Q: The target is a head-tail connector protein from Bacillota, or possibly one domain of it.

Target sequence: MTEWNDELKARLMTYCRIDVLEDRDEALLKDSYYSAVSYMEEAGIREPPAGTARRAKYDLCINALVLDEYDRRDVTITGTIVADNPSFRRKFNQLKHTSFRVSESDT

Starting minibinder: MAAISRSLISMLVYLLKLEEELEEEGLEAAAARVGEISDRFMEILEAYMEFRAEWRRERRRRRQ

This is the structural model for those sequences.
Amino acid sequence: MTEWNDELKARLMTYCRIDVLEDRDEALLKDSYYSAVSYMEEAGIREPPAGTARRAKYDLCINALVLDEYDRRDVTITGTIVADNPSFRRKFNQLKHTSFRVSESDT
Amino acid sequence: MAAISRSLISMLVYLLKLEEELEEEGLEAAAARVGEISDRFMEILEAYMEFRAEWRRERRRRRQ
Repeated sequence: MTEWNDELKARLMTYCRIDVLEDRDEALLKDSYYSAVSYMEEAGIREPPAGTARRAKYDLCINALVLDEYDRRDVTITGTIVADNPSFRRKFNQLKHTSFRVSESDT
Repeated sequence: MAAISRSLISMLVYLLKLEEELEEEGLEAAAARVGEISDRFMEILEAYMEFRAEWRRERRRRRQ
């Protein structure tokens, strides 16, 4: 497993389109990374060797998991989308509540 | 959007696990076919992530 480091942080910031990362938000990004790793491990998937096709797919899963979690928080971190769009803020709050039902397929 | 992302990720994760299990059973031809499917799914997930990035970039430009 790759431990949290500056290179990994920079890569995740690039994938998530993060320009500036405050200290508290770095801690949350780090937590998101380890949560993604835990998700993969529970699915029975360990980090493959670097440079393999399997590793590329693994890394994409990690990046997508982190981006998905960070997008939910991006509304509060940057403040730009929430501050400029009150209607979006209401929808974001609704989405947070409905994520409990995702295991139930509405379609 | 979160539901779409989780579905795509879960499917790719499942395909990675299935490919590994088939290889462990010695079913290399079947594993190769699953690998091809996961390649296409990787493309779908990458396109979705790029769409999200473009959507956020477009909103920034319109605010200016």

A: All structures and effects here are computed, and none has been confirmed by experiment.

Q: What does E54D do in the binder's second helix?

A: Predicted binding is unchanged. Neither glutamate nor the shorter aspartate keeps a steady contact with the target, and although the pose shifts, the starting sequence remains the working design.

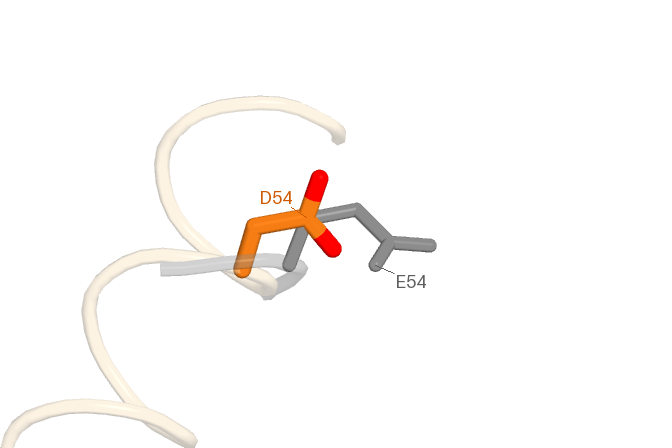
E54D, with no target residue near enough to draw; close-ups show old side chains in gray, new ones in orange and target residues in blue. These views use one predicted model apiece and draw its polar contacts as dashes; some don't hold up in repeat predictions, and the text doesn't count them.

Q: And V13M, in the first helix?

A: There is no predicted gain or loss, so valine stays. It rests against the target's Met40, Ile45 and Cys61. Methionine trades Cys61 for Tyr39, while binder Ser10 loses its hydrogen bond to that tyrosine. This largely nonpolar patch seems to accept either hydrophobic side chain.

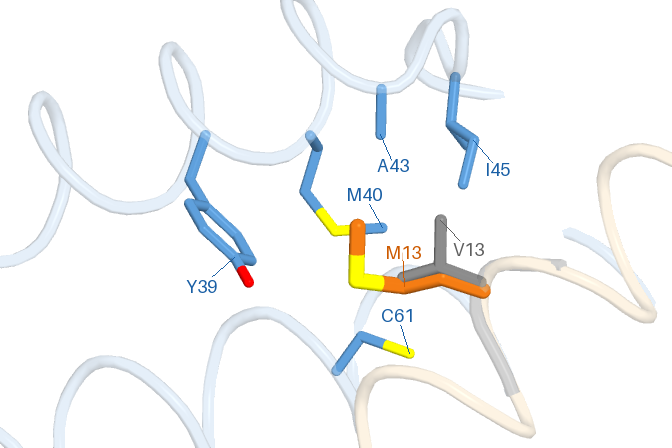
V13M among target Tyr39, Met40, Ala43, Ile45 and Cys61.

Q: How do I9W, E19K and M42G fare together?

A: They bring a predicted loss and are dropped. In the first helix, tryptophan keeps isoleucine's contacts with target Ala64 and Leu65, reaches Tyr39 and hydrogen-bonds to Asp68, though binder Ser10 loses its bond to Tyr39. Lys19 gives up a faint contact with target Arg54. In the second helix, Met42 covers the target's Ala56, Lys57 and Leu60, whereas glycine only grazes Leu60. Losing that nonpolar cover is a plausible cause, but the substitutions cannot be separated.

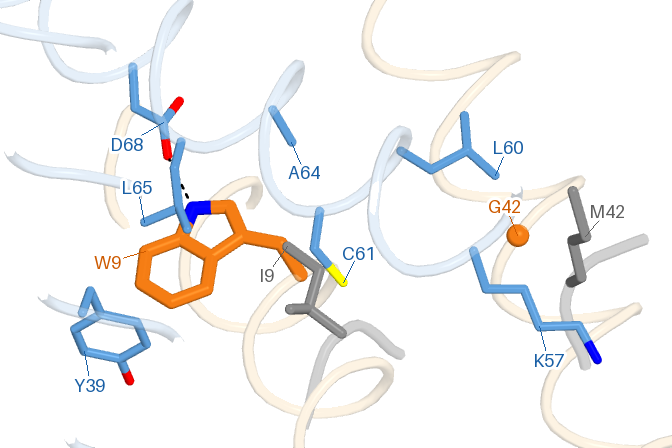
I9W and M42G with target Tyr39, Leu60, Ala64, Leu65 and Asp68.

Q: What about R6Y, R56E and R60Q?

A: Predicted binding holds level, and the working design stays as it is. Tyr6, in the first helix, gives up arginine's salt bridge to target Asp68 but also ends a like-charge approach to Arg72. In the second, Glu56 loses a salt bridge to target Asp71 and a hydrogen bond to the Cys16 backbone, and Gln60 loses a marginal contact with Asp19. The pose shifts, and the contacts do not explain why these losses cost so little.

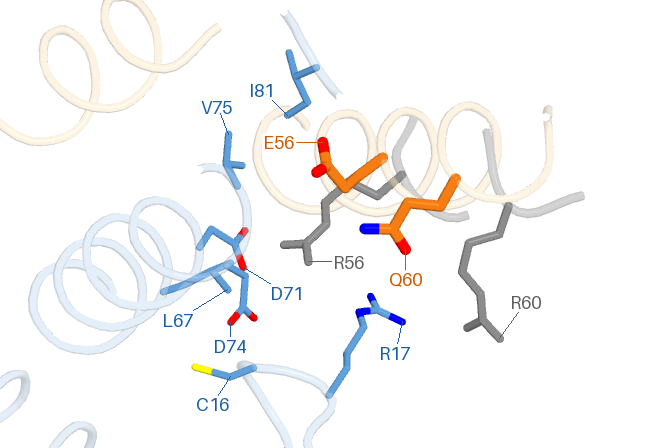
R56E and R60Q near target Cys16, Arg17, Asp71 and Asp74.

Q: What comes of S10T, E20R and D39L?

A: This mutant has reduced predicted binding and is set aside. Thr10 preserves the hydrogen bond to target Tyr39. Arg20 swaps a salt bridge with target Arg54 for a bond to the Gly44 backbone, and Leu39, in the second helix, cannot keep aspartate's bridge to target Lys57. As the pose shifts, binder Leu16 lets go of Arg54 and binder Glu23 pairs with it. Removing acids and adding a positive charge probably suits this basic patch poorly, though no substitution is isolated.

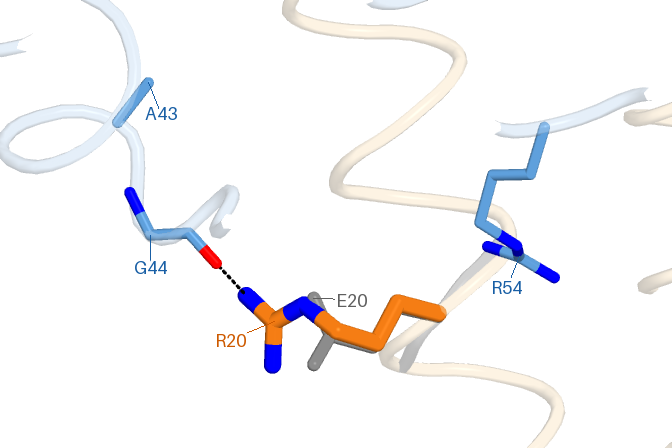
E20R beside target Ala43, Gly44 and Arg54.

Q: How does A53L, in the second helix, compare?

A: It gives a predicted gain and becomes the working design. Alanine touches only the target's Arg17, while leucine, in a shifted pose, also reaches Cys16 and Leu67. The larger side chain likely fills nonpolar space that a methyl group leaves open.

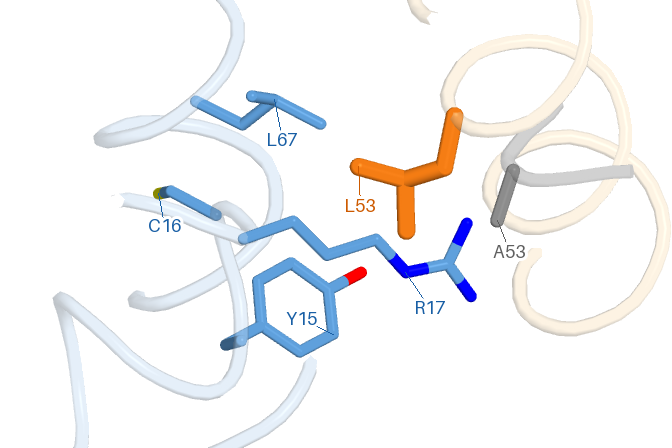
A53L with target Tyr15, Cys16, Arg17 and Leu67.

Q: What happens with L16I, E20I and R63N?

A: Predicted binding is improved, and all three are carried forward. Ile16 loses leucine's backbone hydrogen bond to target Arg54, but stays against Arg54 and Lys57 and adds Ile45. Ile20 replaces the salt bridge to Arg54 with packing against that residue and Ile45. Binder Glu23 now pairs with Arg54, and binder Val13 gains target Tyr39 and Cys61. Position 63 makes no lasting contact either way. Fuller hydrophobic cover with the charge still paired may explain the result, but the credit belongs to the set.

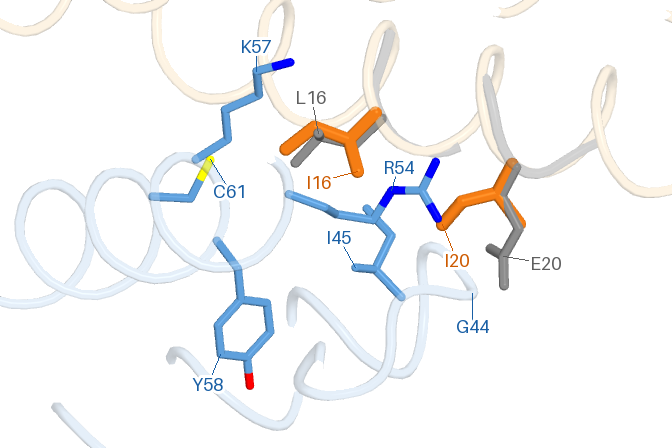
L16I and E20I against target Ile45, Arg54, Lys57 and Tyr58.

Q: What is the effect of K17E, in the first helix?

A: It makes no difference to predicted binding and is not kept. Lysine lies against target Ala43 and Ile45, glutamate against Ile45 alone. Binder Ile20 also slips from target Ile45, and binder Met42 from Leu60. Neither side chain forms a salt bridge, which may be why reversing the charge matters little.

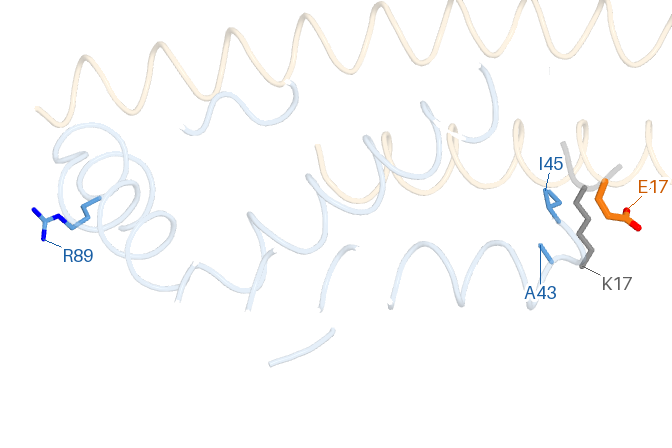
K17E near target Ala43, Ile45 and Arg89.

Q: And S7A, earlier in that helix?

A: Predicted binding stays the same, so serine remains. Neither residue engages the target steadily. Binder Ile20 again loses target Ile45, suggesting that this contact comes and goes at little cost.

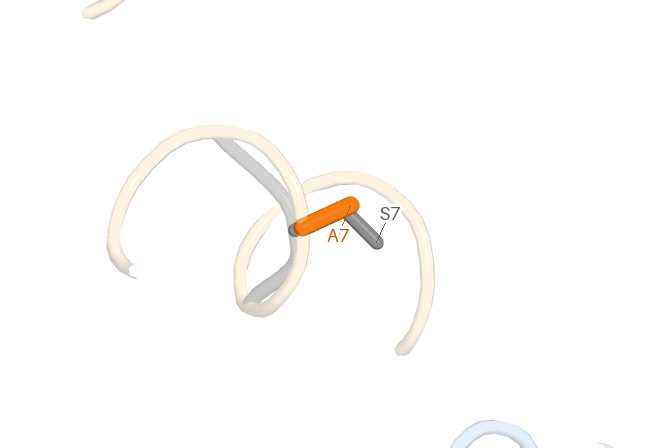
S7A, with no target residue close enough to draw.

Q: Where does E19P leave the design?

A: With a predicted loss, so it is discarded. In the working design, binder Glu19 forms a salt bridge with target Arg54, which proline merely brushes. Proline also lacks the backbone NH that a helix uses for hydrogen bonding. Both lost charge pairing and local strain could contribute, and a new bond from binder Lys17 to the target's Ala43 backbone does not compensate.

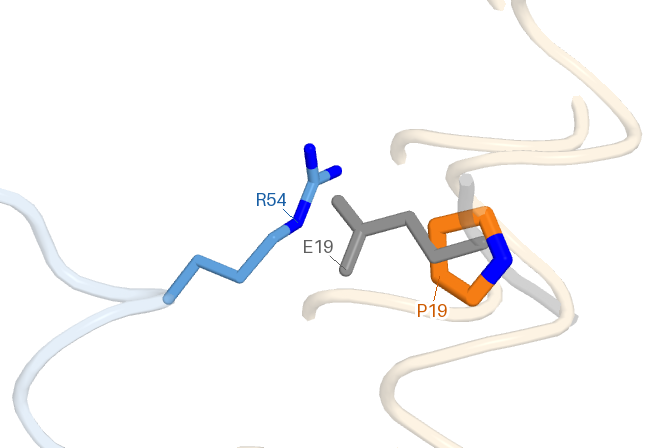
E19P next to target Arg54.

Q: What does R52Y do in the second helix?

A: The result is a predicted gain, and tyrosine joins the working design. Arginine forms salt bridges with the target's Asp68 and Asp71. Tyrosine gives those up, lies against Leu67 and Asp71, and hydrogen-bonds to Asp71. A ring that covers nonpolar surface while still offering the acid a hydroxyl appears to be worth more here than the charge.

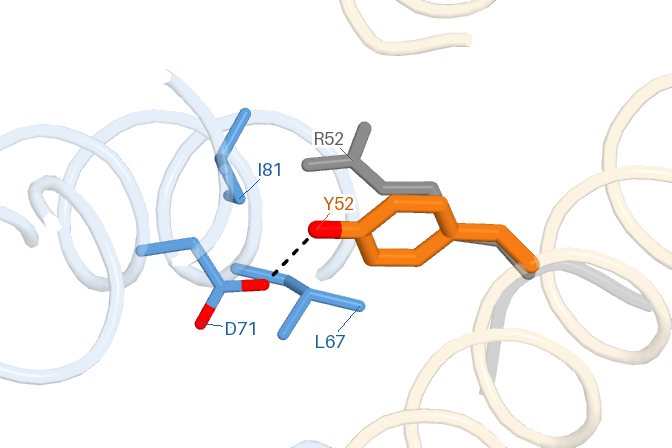
R52Y with target Leu67, Asp71 and Ile81.

Q: How about A2P, L12K and L45Q?

A: Together they cause a large predicted loss, and none is kept. Pro2, at the binder's tip, finds target Ile81. Lys12 still sits against target Cys61, putting a charge where leucine was, and Gln45 loses leucine's contact with target Leu60, only skimming Ala64. Binder Ser38, Met42 and Met49 also lose contacts, and new salt bridges elsewhere do not make up for it. Polar groups in the hydrophobic center of the interface are the likeliest cause, though their individual shares are unknown.

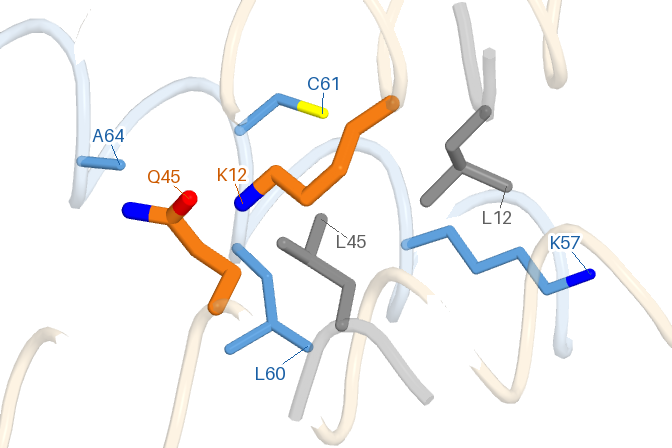
L12K and L45Q facing target Lys57, Leu60, Cys61 and Ala64.

Q: What does A2M do on its own?

A: It leaves predicted binding unchanged and is not adopted. Alanine is just within reach of target Asp68 and Arg72, and methionine only of Asp68. Binder Ser5 gains a hydrogen bond to Asp68 without evident benefit.

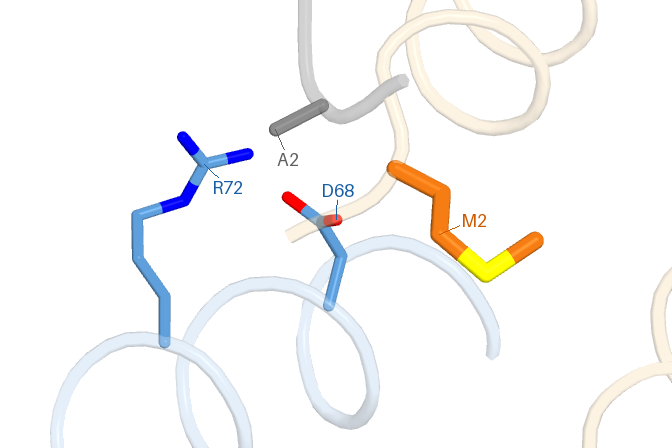
A2M near target Asp68 and Arg72.

Q: And R56N, in the second helix?

A: Predicted binding is reduced, so arginine stays. It hydrogen-bonds to the target's Cys16 backbone and both lies against Asp71 and forms a salt bridge with it. In a shifted pose, the shorter, neutral asparagine manages only a hydrogen bond to Asp71. Arginine's reach and charge seem useful in this design, although the earlier mutant containing R56E broke even, so their value may depend on the surrounding residues.

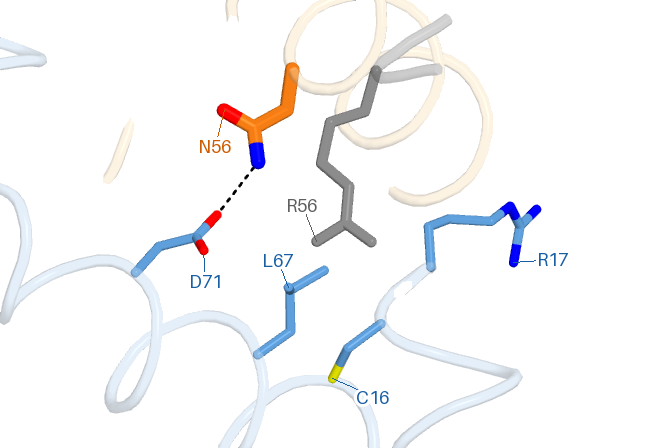
R56N with target Cys16, Arg17, Leu67 and Asp71.

Q: What follows from L45I, in the same helix?

A: A predicted loss, and leucine is retained. Both isomers contact target Leu60, so the local contacts do not explain it. Binder Leu53 loses target Cys16, and isoleucine's branch near the backbone may alter how the helix sits. Hydrophobicity alone does not appear to be enough here.

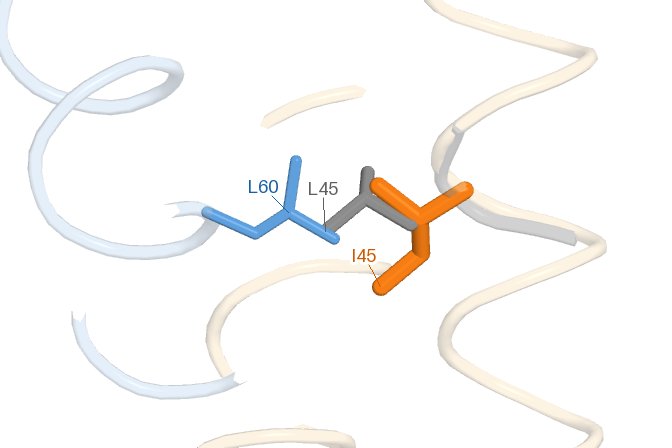
L45I beside target Leu60.

Q: How does Y52D turn out?

A: Predicted binding is greatly reduced, and tyrosine stays. Aspartate hardly reaches target Leu67 and loses both the packing and the hydrogen bond with Asp71. It also brings negative charge toward an acidic patch. Tyrosine, then arginine, then aspartate is the order expected if this site prefers a large side chain that can donate a hydrogen bond.

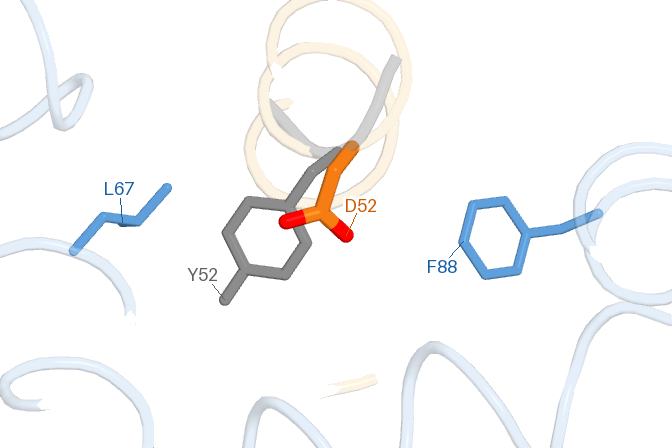
Y52D with target Leu67 and Phe88.

Q: What do R6I, E23W and L53Q do together?

A: They produce a predicted loss and are not carried forward. Ile6 touches target Asp68 but cannot pair with its charge. Trp23 loses glutamate's salt bridge to target Arg54, and binder Glu19 loses its own as well. Gln53 keeps target Arg17 and Leu67 but trades the Cys16 contact for a hydrogen bond to the Tyr15 backbone. The lost pairing with Arg54 and the more polar residue at 53 are both plausible causes, and this mutant cannot distinguish them.

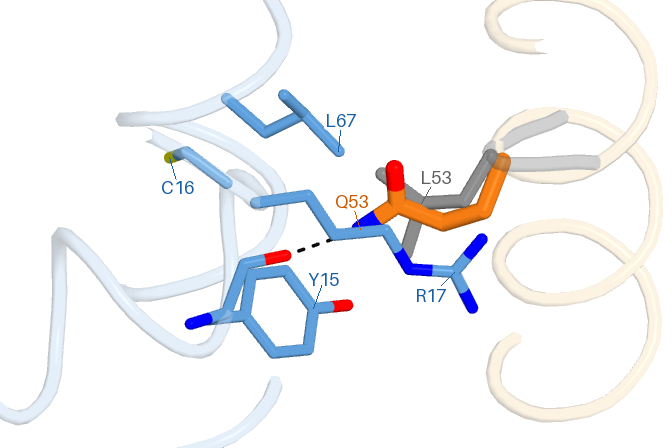
L53Q among target Tyr15, Cys16, Arg17 and Leu67.

Q: And A2V, at the start of the first helix?

A: Predicted binding is about the same, so alanine remains. Valine makes no steady target contact. Binder Leu53 loses target Cys16 here too, so that change alone probably does not account for the predicted loss with L45I.

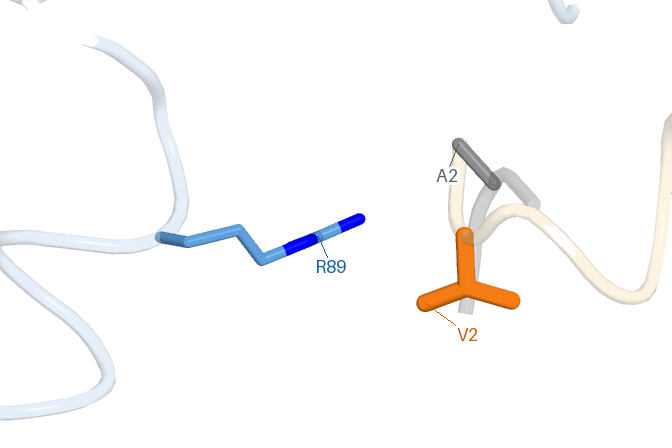
A2V with target Arg89.

Q: Which design is best overall?

A: The one carrying L16I, E20I, R52Y, A53L and R63N. Its predicted binding is greatly improved over the start, and its interface is modelled with confidence.

Final sequence: MAAISRSLISMLVYLIKLEIELEEEGLEAAAARVGEISDRFMEILEAYMEFYLEWRRERRRRNQ

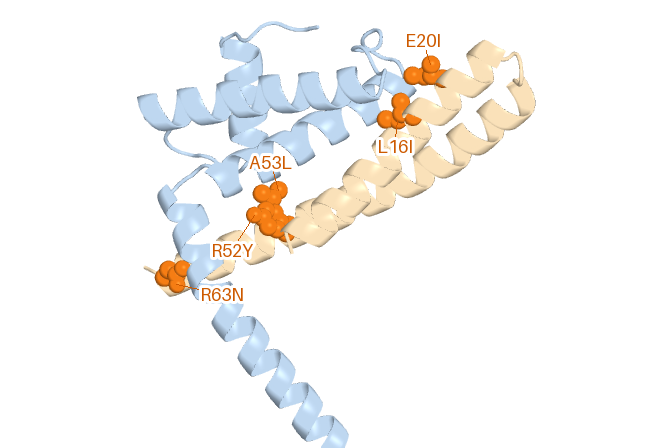
The final complex, with the target in pale blue, the binder in pale orange and side chains that differ from the start as orange spheres.

Q: What does this target want from a binder?

A: The predictions favor a hydrophobic center spread across both helices. Binder Ile9, Leu12, Val13, Met42, Leu45 and Met49 cover the target surface around Met40, Leu60, Cys61, Ala64 and Leu65, with leucine preferred to isoleucine at 45.

At one end, they favor nonpolar residues at binder positions 16 and 20 against target Ile45 and Arg54, with acids at 19, 23 and 39 to pair with Arg54 and Lys57, though much of that evidence comes from combined substitutions. At the other, single substitutions support Tyr52 against target Leu67 and Asp71, Leu53 by Cys16, Arg17 and Leu67, and Arg56 reaching Asp71. Binder positions 2, 7, 17 and 54 look tolerant.

The predictions argue against aspartate at 52, asparagine at 56 and proline at 19 and, less directly, against glycine or polar side chains in the hydrophobic center.